# Designing a minibinder against a TNF-family protein from Paramuricea clavata

The surface our binder covers is made mostly of beta strands, with a few loops at its margins. It is rich in aromatic side chains, and it offers strand backbone for a partner to pair with. It belongs to tumor necrosis factor ligand superfamily member 10-like isoform X2 from Paramuricea clavata, and the sequence may represent just one domain of that protein.

Here is the target: MIFLRSIVISPKVTWKAQYRSGKMYYNNGYLTVGIDGVYFVYCQMFYYDGTSSYIGYEVYLDGKKILKAVHSIVSKNRKYETQYTSGIFEISKGQRISVESPFSKYYYFNETLSFFGAFMLHEKPT

And here is the starting binder, 65 residues long: SILEEFKKMGFPFIFLELEADDDDDDDDDDDDDDALAEAREIARAQRRNLLREMARLREYFARRR

Predicted complex (target, then binder):
């Protein structure tokens, strides 16, 4: 099933929490943490786009870009593409993580292949 | 599922799935069945790489405890 969206005023991707443990939360595009710690942050996006020159997404921590997955489309025959990036970041209580997709107009798929999240690897003393 | 694999890692985590947006229920992509199957295999390979990376992180932090 393929979904197309209208022109986006904000490129912020919205999500639906499927599982949560510990003090990690999600609201309106933002993943937040309740414990200062070292986190493994991951994001995978599954795209359908046969016309754009670039597709991809960026992950932000409090407005600073911390991860980027961008692919230049050199073949017009490609219909599906999966992009994955991850990293380890120190994140403080109350900071927010979000995903934006500013390169394509609207090519998101309603499939379990697009996901975003974080693991808390260890706490930091406050 | 990927969630079950993530639960096995032993870290607290949050897992967010792309929010289903709308009615794209026209079922006219029969020509894409092979392409979709290939794309799913690529996603599975990326999942295996992710799980391998998580296993390394689990071992690394287990040594530090």
């Amino acid at each position: 099933m393929i979904f197309l969206r209208s022109i986006v005023i904000s490129p912020k991707v919205t999500w639906k929490a499927q599982y949560r443990s510990g003090k990690m939360y999600y609201n309106n595009g933002y993943l937040t943490v309740g414990i200062d710690g070292v986190y493994f942050v991951y994001c995978q996006m599954f795209y359908y786009d046969g016309t754009s020159s670039y597709i991809g997404y960026e992950v932000y921590l409090d407005g600073k870009k911390i991860l980027k997955a961008v692919h230049s489309i050199v073949s017009k025959n490609r219909k599906y593409e999966t992009q994955y990036t991850s990293g380890i970041f120190e994140i403080s209580k109350g900071q927010r993580i979000s995903v934006e997709s500013p390169f394509s107009k609207y090519y998101y798929f309603n499939e379990t292949l697009s996901f975003f999240g974080a693991f808390m690897l260890h706490e930091k003393p406050t | 599922s990927i969630l079950e694999e993530f639960k096995k890692m032993g870290f607290p985590f949050i897992f967010l799935e792309l929010e289903a947006d709308d009615d794209d229920d026209d079922d006219d992509d029969d020509d894409d069945d092979d392409a979709l199957a290939e794309a799913r295999e690529i996603a599975r390979a990326q999942r295996r790489n992710l799980l391998r990376e998580m296993a390394r992180l689990r071992e690394y932090f287990a040594r530090r405890r």

The binder begins with a short helix near the target's Y19. Next comes a strand, residues 13 to 18, whose backbone pairs with the target on both sides. An aspartate-rich loop then leads to a long second helix, running from the target's F46 and Y80 to its L121 and H122.

Every structure and binding effect we discuss is computed, and none is measured. At each step, a script makes swaps in the running best, and we compare the variant with that design.

## Step 1: I14D+E19Y

For the I14D+E19Y variant, binding to the target is predicted to deteriorate. In the starting binder, I14 nestles among the target's R20, M24, Y25, Y26 and L31, while binder E19 hydrogen-bonds to target T14. The variant has no reliable predicted placement, so we cannot read its new contacts. Putting a charge into a largely greasy pocket is a plausible cost, but either swap could be responsible. We keep the starting design.

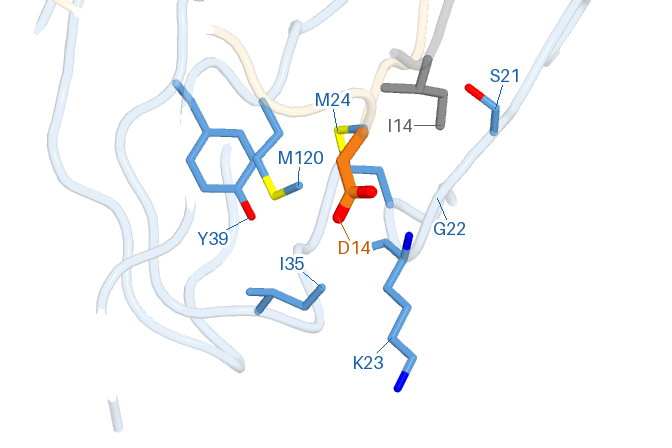
I14D, with the variant laid onto the earlier pose near target M24, I35 and Y39; in close-ups the old side chain is gray, the new one orange and the target's residues blue. Each close-up shows one of several predicted models, with close polar atoms joined by dashes; the discussion ignores those that don't recur across predictions.

## Step 2: E17D+A43E

In the E17D+A43E variant, the binder's predicted hold on the target is about unchanged. The shorter D17 keeps its backbone bond to target K16 and gains a hydrogen bond to Q18, but sits near the like charge of target E111. Binder E43 still touches target L113 and loses the alanine's contact with T82. Gains and losses may cancel, and neither swap is carried forward.

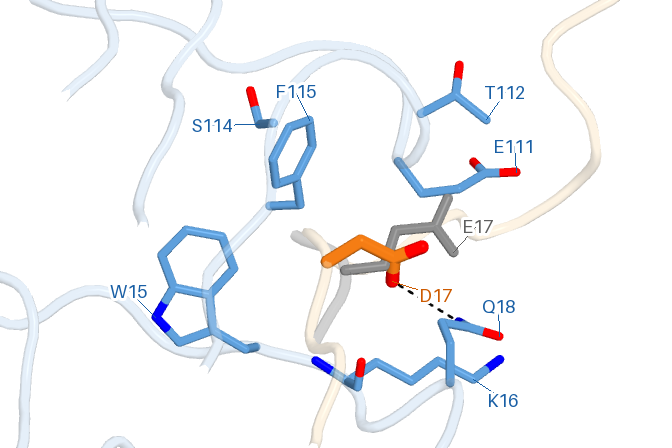
E17D beside target K16, Q18, E111 and F115.

## Step 3: F11R+E17R

On this prediction, F11R+E17R would make binding much stronger. Binder F11 rests against the target's F119, M120 and L121. R11 trades that packing for hydrogen bonds to the backbone of M120 and L121, and its own backbone bonds to target S21.

At position 17, arginine replaces an acid and forms a salt bridge with target E111, although it also lies near the target's positive K16. Both swaps plausibly suit their polar partners, and we cannot divide the credit. This variant becomes the running best.

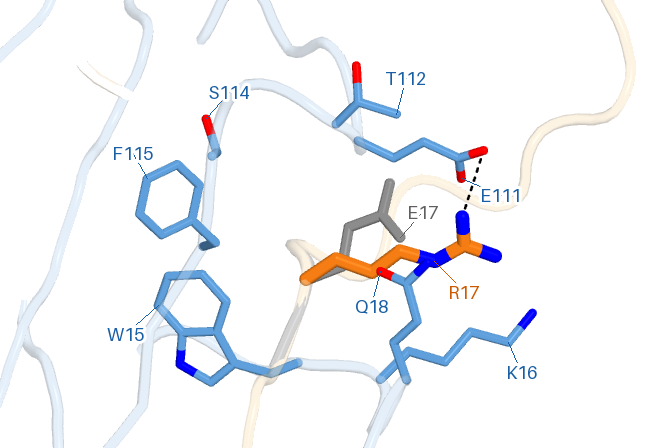
E17R among target K16, Q18 and E111.

## Step 4: F13L+L50E

For the F13L+L50E variant, modelled binding deteriorates sharply. In the running best, F13 lies against the target's Y19 and F119, and binder L50 against Y42 and F115. The variant cannot be placed with confidence. Glutamate would bring a charge onto an aromatic patch, where shedding water is expensive, though the lost ring at 13 may also matter. We drop both swaps.

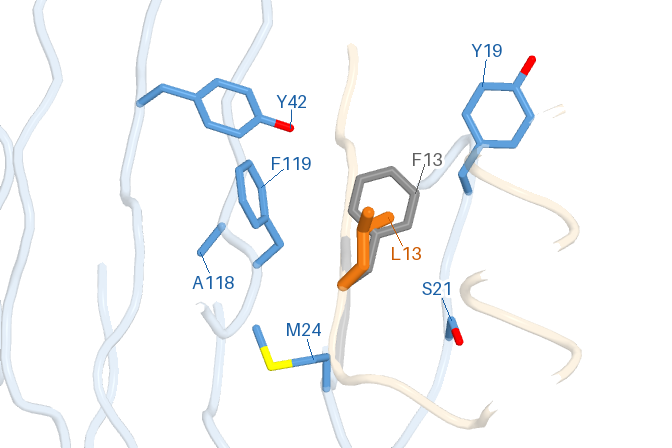
F13L near target Y19, S21 and F119.

## Step 5: A43L+L50W

In the A43L+L50W variant, the binder's computed hold is weaker. Binder A43 fits close to the target's F46, T82 and L113, with a backbone hydrogen bond to Q44; leucine keeps only L113. Binder W50 adds target F40 and Y84 to the leucine's contacts and hydrogen-bonds to Q44, but the whole pose shifts. Perhaps the added bulk stops the helix from seating as before. The running best stands.

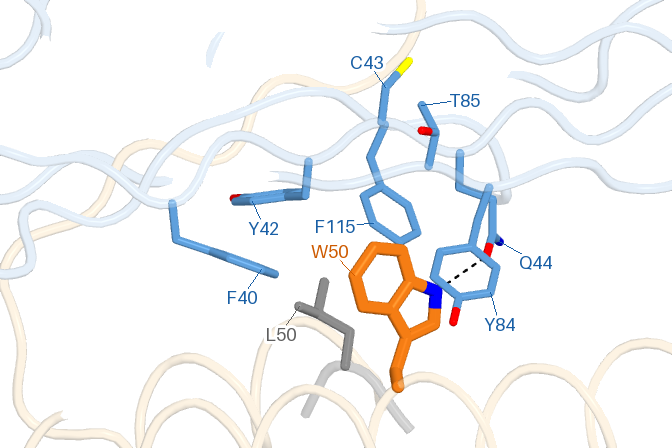
L50W among target F40, Y42, Q44, Y84 and F115.

## Step 6: D26H+F61Y

On this prediction, D26H+F61Y would make binding weaker. Binder position 26, in the acidic loop, has no lasting contact with the target as either residue. Binder Y61 keeps the phenylalanine's contact with target L121 and adds H122. Elsewhere, binder R17 loses its salt bridge to target E111, but the local contacts offer no clear explanation. Neither swap stays.

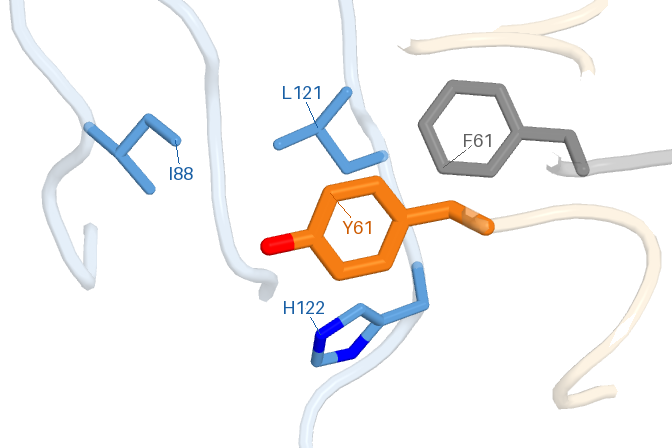
F61Y near target I88, L121 and H122, with the old binder laid onto the new pose.

## Step 7: L3Y+D33P

For the L3Y+D33P variant, binding is expected to deteriorate badly. Binder Y3 leans on target Y19, as leucine does, and loop position 33 makes no persistent contact before or after. Binder R11 loses its bonds to target S21 and M120. Proline might restrict the loop just ahead of the second helix, but the contacts do not account for so large a drop. We set both aside.

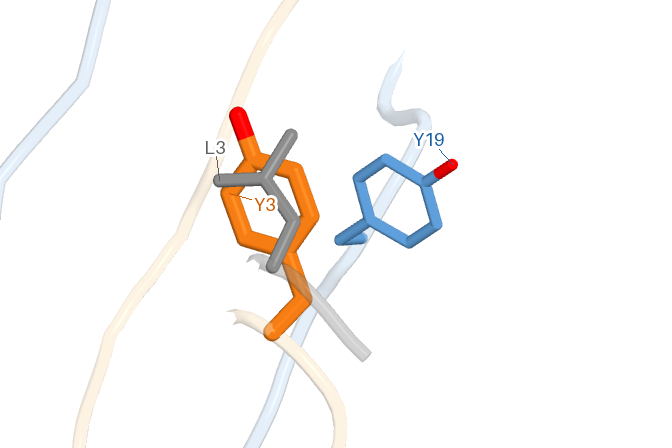
L3Y next to target Y19.

## Step 8: F13G+F15W

In the F13G+F15W variant, the binder's predicted hold is essentially unchanged. Glycine at 13 gives up the packing against target Y19 and F119, yet retains the backbone bond to S21. The binder's tryptophan at 15 keeps the strand pairing and the contacts with target Y42 and F115, with its side chain touching Q18 in place of Y19.

Binder M9 now reaches target F119, which may help compensate. Notice that binder R11 again loses its bonds to target S21 and M120, so that loss need not be decisive. The running best stays as it is.

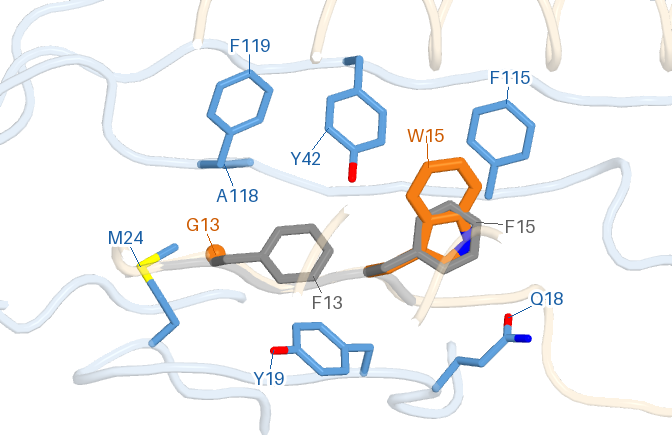
F15W and F13G near target Q18, Y19, Y42, F115 and F119.

## Step 9: F13Y+R17A

On this prediction, F13Y+R17A would weaken binding. Binder Y13 keeps the phenylalanine's contacts and also rests against target R20 and S21. Binder A17 preserves the backbone bond to target K16 and touches Q18 and E111, but it cannot form a salt bridge. The missing charge is a reasonable suspect, though the tyrosine arrives with it. We keep F13 and R17.

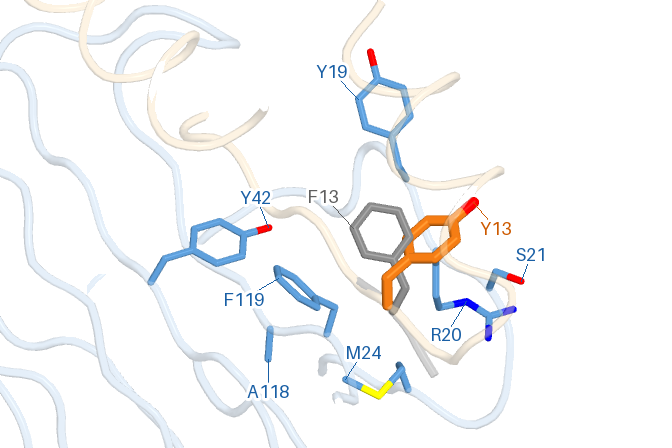
F13Y beside target Y19, R20, S21 and F119.

## Step 10: F15L+L16V

For the F15L+L16V variant, predicted binding deteriorates steeply. Leucine at binder position 15 retains target F115, but loses the side-chain contacts with Y19 and Y42 and the backbone bond to Q18. Binder V16 stays against target W15, Y26 and F116, exchanging A17 for Q18 and L31. Poorer filling of the aromatic site around 15 may loosen the strand, although valine could contribute too. Both swaps are discarded.

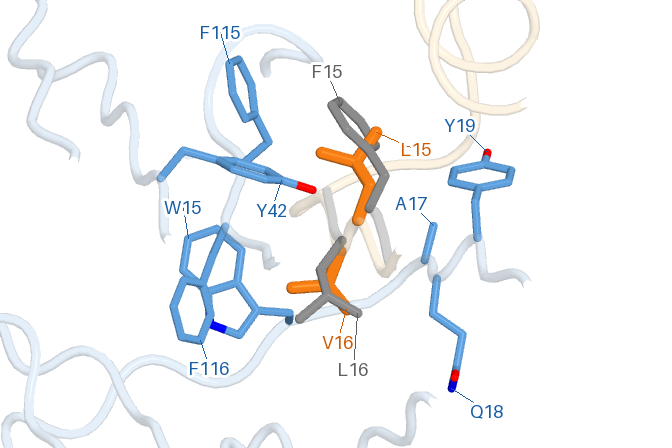
L16V and F15L among target W15, Q18, Y19, Y42, F115 and F116.

## Step 11: F15M+L36V

In the F15M+L36V variant, the binder's modelled hold is much weaker. Binder M15 maintains the strand pairing and touches target Y19 and Y42, but loses F115. Binder V36 meets target Y80 just as leucine does, while nearby binder A39 loses Y80 and binder A43 loses F46 and T82. A flexible chain may be a poor substitute for the flat ring at 15, and the helix may also sit less snugly. Neither swap is kept.

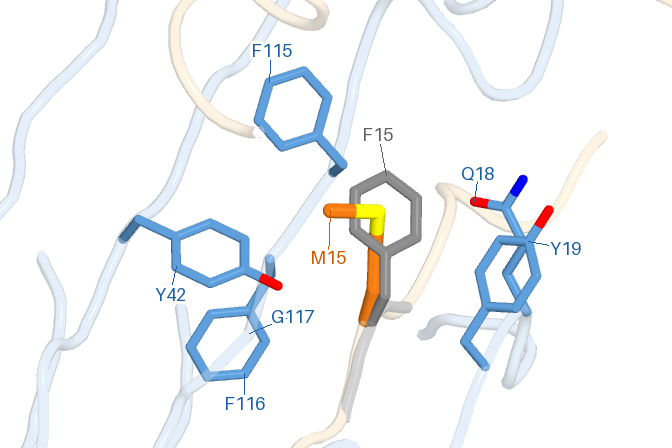
F15M near target Y19, Y42 and F115.

## Step 12: A39F+L57F

On this prediction, A39F+L57F would make binding far weaker. Binder F39 touches the same target residues as alanine, F46 and Y80. Binder F57 keeps target L121 and trades F119 for F40 and I88. Meanwhile the salt bridge between binder R17 and target E111 disappears. As in step 5, the second helix may have little room for larger side chains, though the contacts do not establish crowding. We leave the running best alone.

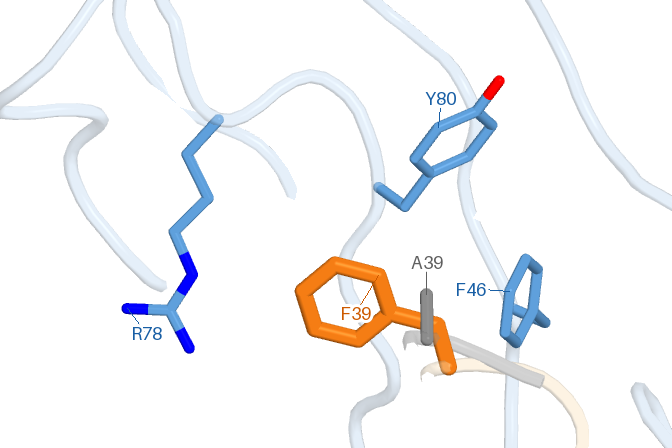
A39F beside target F46, R78 and Y80.

## Step 13: S1T+E4D

For the S1T+E4D variant, computed binding deteriorates. Binder S1 only grazes target Y19, and threonine makes no lasting contact. Binder D4 touches Y19, as glutamate does. Aspartate is generally less comfortable in a helix, which might matter here, but these small contact changes leave the result largely unexplained. We retain S1 and E4.

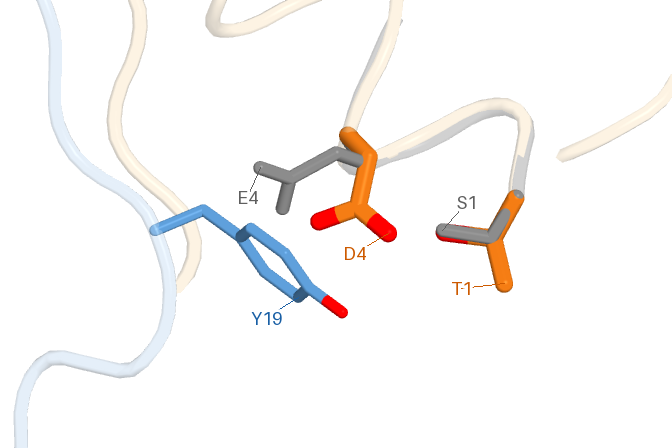
E4D and S1T near target Y19.

## Step 14: F13Y+F15M

In the F13Y+F15M variant, the binder's predicted hold is far weaker. Binder Y13 again adds contacts with target R20 and S21. Binder M15 keeps target Y19 and F115 this time, and loses Y42. With either partner swap, then, methionine covers only part of the phenylalanine's site, which suggests that the ring's breadth matters. The variant goes no further.

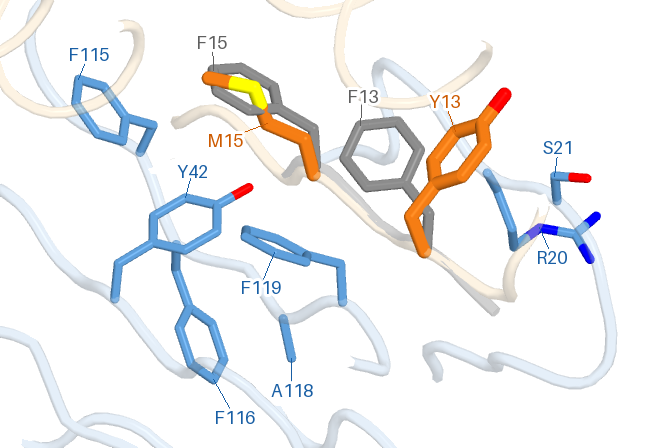
F15M and F13Y near target R20, S21, Y42, F115 and F119.

## Step 15: F6Y+D21F

On this prediction, F6Y+D21F would make binding stronger. Binder Y6 lies against target F119, preserving the phenylalanine's aromatic contact. Binder D21 has no steady partner, and F21 just brushes target Y108. Elsewhere, binder P12 gains a contact with target Y39.

A little extra nonpolar contact, or less charge in the acidic loop, could help, but these modest changes do not settle the cause. We carry both swaps forward in the new running best.

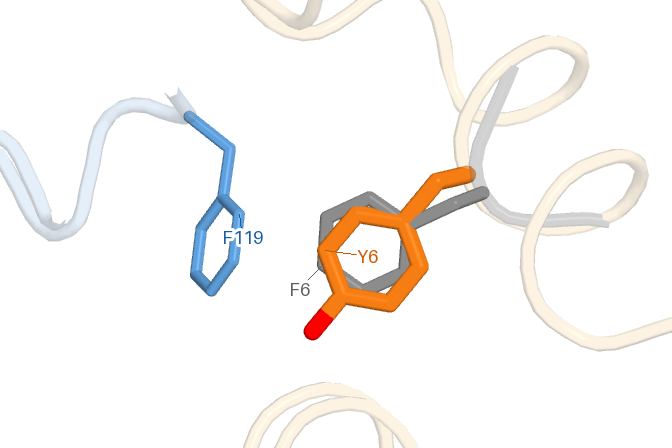
F6Y next to target F119.

## Step 16: F15H+A35D

For the F15H+A35D variant, binding is predicted to deteriorate severely. Binder H15 keeps the phenylalanine's contacts and adds a hydrogen bond to target Y42, while the backbone of binder I14 loses its own bond to that tyrosine. Binder D35 touches target Y80, as alanine does. Both swaps put polar groups against aromatic surface, where giving up water may cost more than it returns. We keep neither.

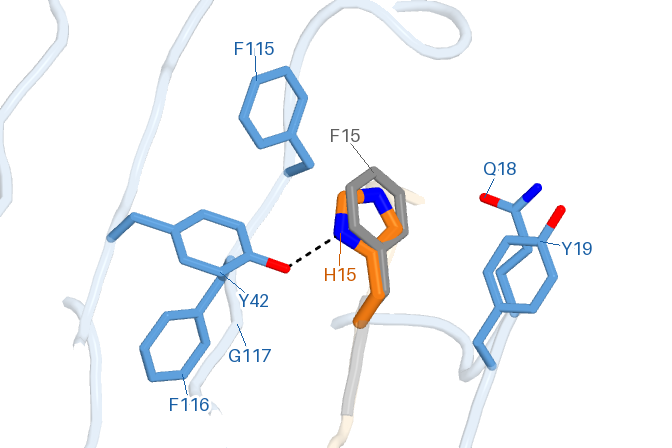
F15H among target Q18, Y19, Y42 and F115.

## Step 17: F15H+D29N

In the F15H+D29N variant, the binder's expected hold is much weaker. Binder H15 again bonds to target Y42, and binder I14 again loses that bond. Binder position 29 has no persistent target contact as aspartate or asparagine. Seeing the same drop with a different, milder partner points toward histidine: a small polar ring seems unsuited to this site. The running best is unchanged.

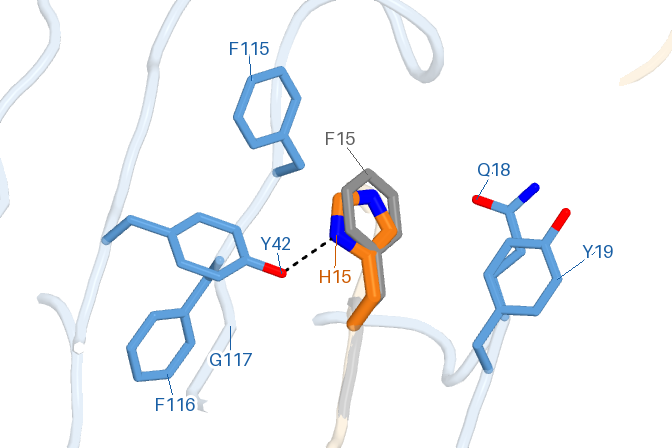
F15H near target Y19, Y42, F115 and F116.

## Step 18: I14F+L18I

On this prediction, I14F+L18I would weaken binding greatly. In the running best, I14 fits against target R20, M24 and L31, and binder L18 against W15, Y108 and S114. No dependable pose emerges for the variant. Both replacements are hydrophobic, so shape is the likelier problem: phenylalanine is bulkier, and isoleucine branches closer to the backbone. We cannot tell which matters more, and we drop both.

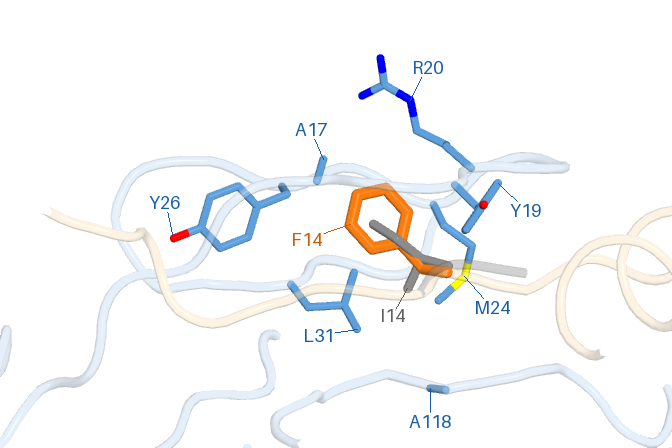
I14F among target R20, M24, Y26, L31 and A118.

## Step 19: F13M+R17E

For the F13M+R17E variant, modelled binding deteriorates. Binder M13 retains target Y19 and F119 and the backbone bond to S21. Binder E17, like arginine, touches target Q18 and E111, but now sets an acid beside an acid.

That fits steps 3 and 9 in suggesting a preference for arginine. However, position 17 never changes alone, and R17 shows no salt bridge in the present running best, so the inference remains tentative. Neither swap is adopted.

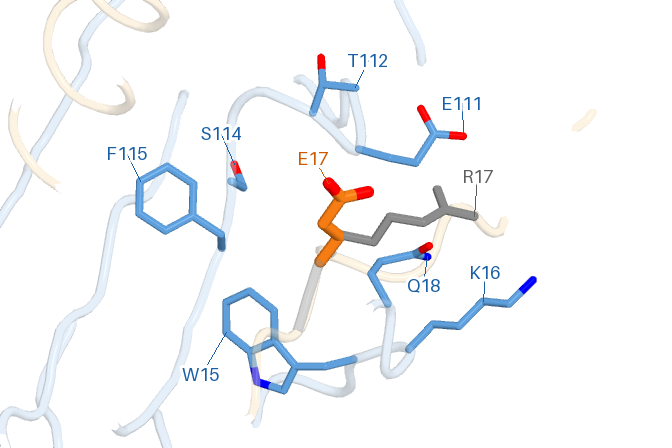
R17E beside target K16, Q18 and E111.

## What this target wants from a binder

The best design overall comes from step 15 and carries F6Y+F11R+E17R+D21F. Its modelled interface is confident, and it is predicted to bind much more strongly than the start.

Here is its sequence: SILEEYKKMGRPFIFLRLEAFDDDDDDDDDDDDDALAEAREIARAQRRNLLREMARLREYFARRR

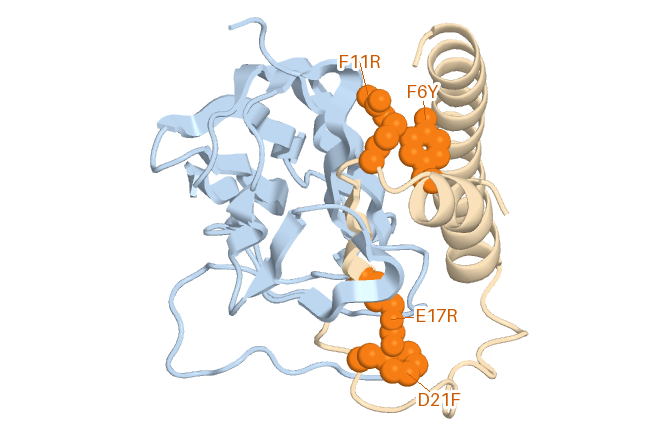
The whole final complex, with the target pale blue, the binder pale orange and the side chains that differ from the start as orange spheres.

The predictions favor a binder built around strand 13 to 18, paired with the target's backbone on both sides. Position 15 gives the clearest lesson: it appears to need a large, mostly nonpolar ring against target Y42 and F115. Phenylalanine serves, and tryptophan is tolerated alongside G13, whereas every variant with leucine, methionine or histidine there fares far worse. Binder I14, L16 and L18 supply aliphatic packing that seems sensitive to shape. Position 13 can lose its side chain, at least alongside tryptophan at 15.

Around the strand, the predictions favor arginines at binder positions 11 and 17, facing the target's M120 and L121 backbone and its E111. They also favor aromatic residues at binder positions 6 and 21, though each pair is supported only as a pair.

Along the second helix, they favor keeping small alanines at binder positions 39 and 43, near target F46, and leucines at 50 and 57, against target F115 and F119. Because swaps come in pairs, the warnings are inferences too: avoid extra bulk on that helix face, acids at binder positions 14 and 50, and trading the large ring at 15 for a new hydrogen bond.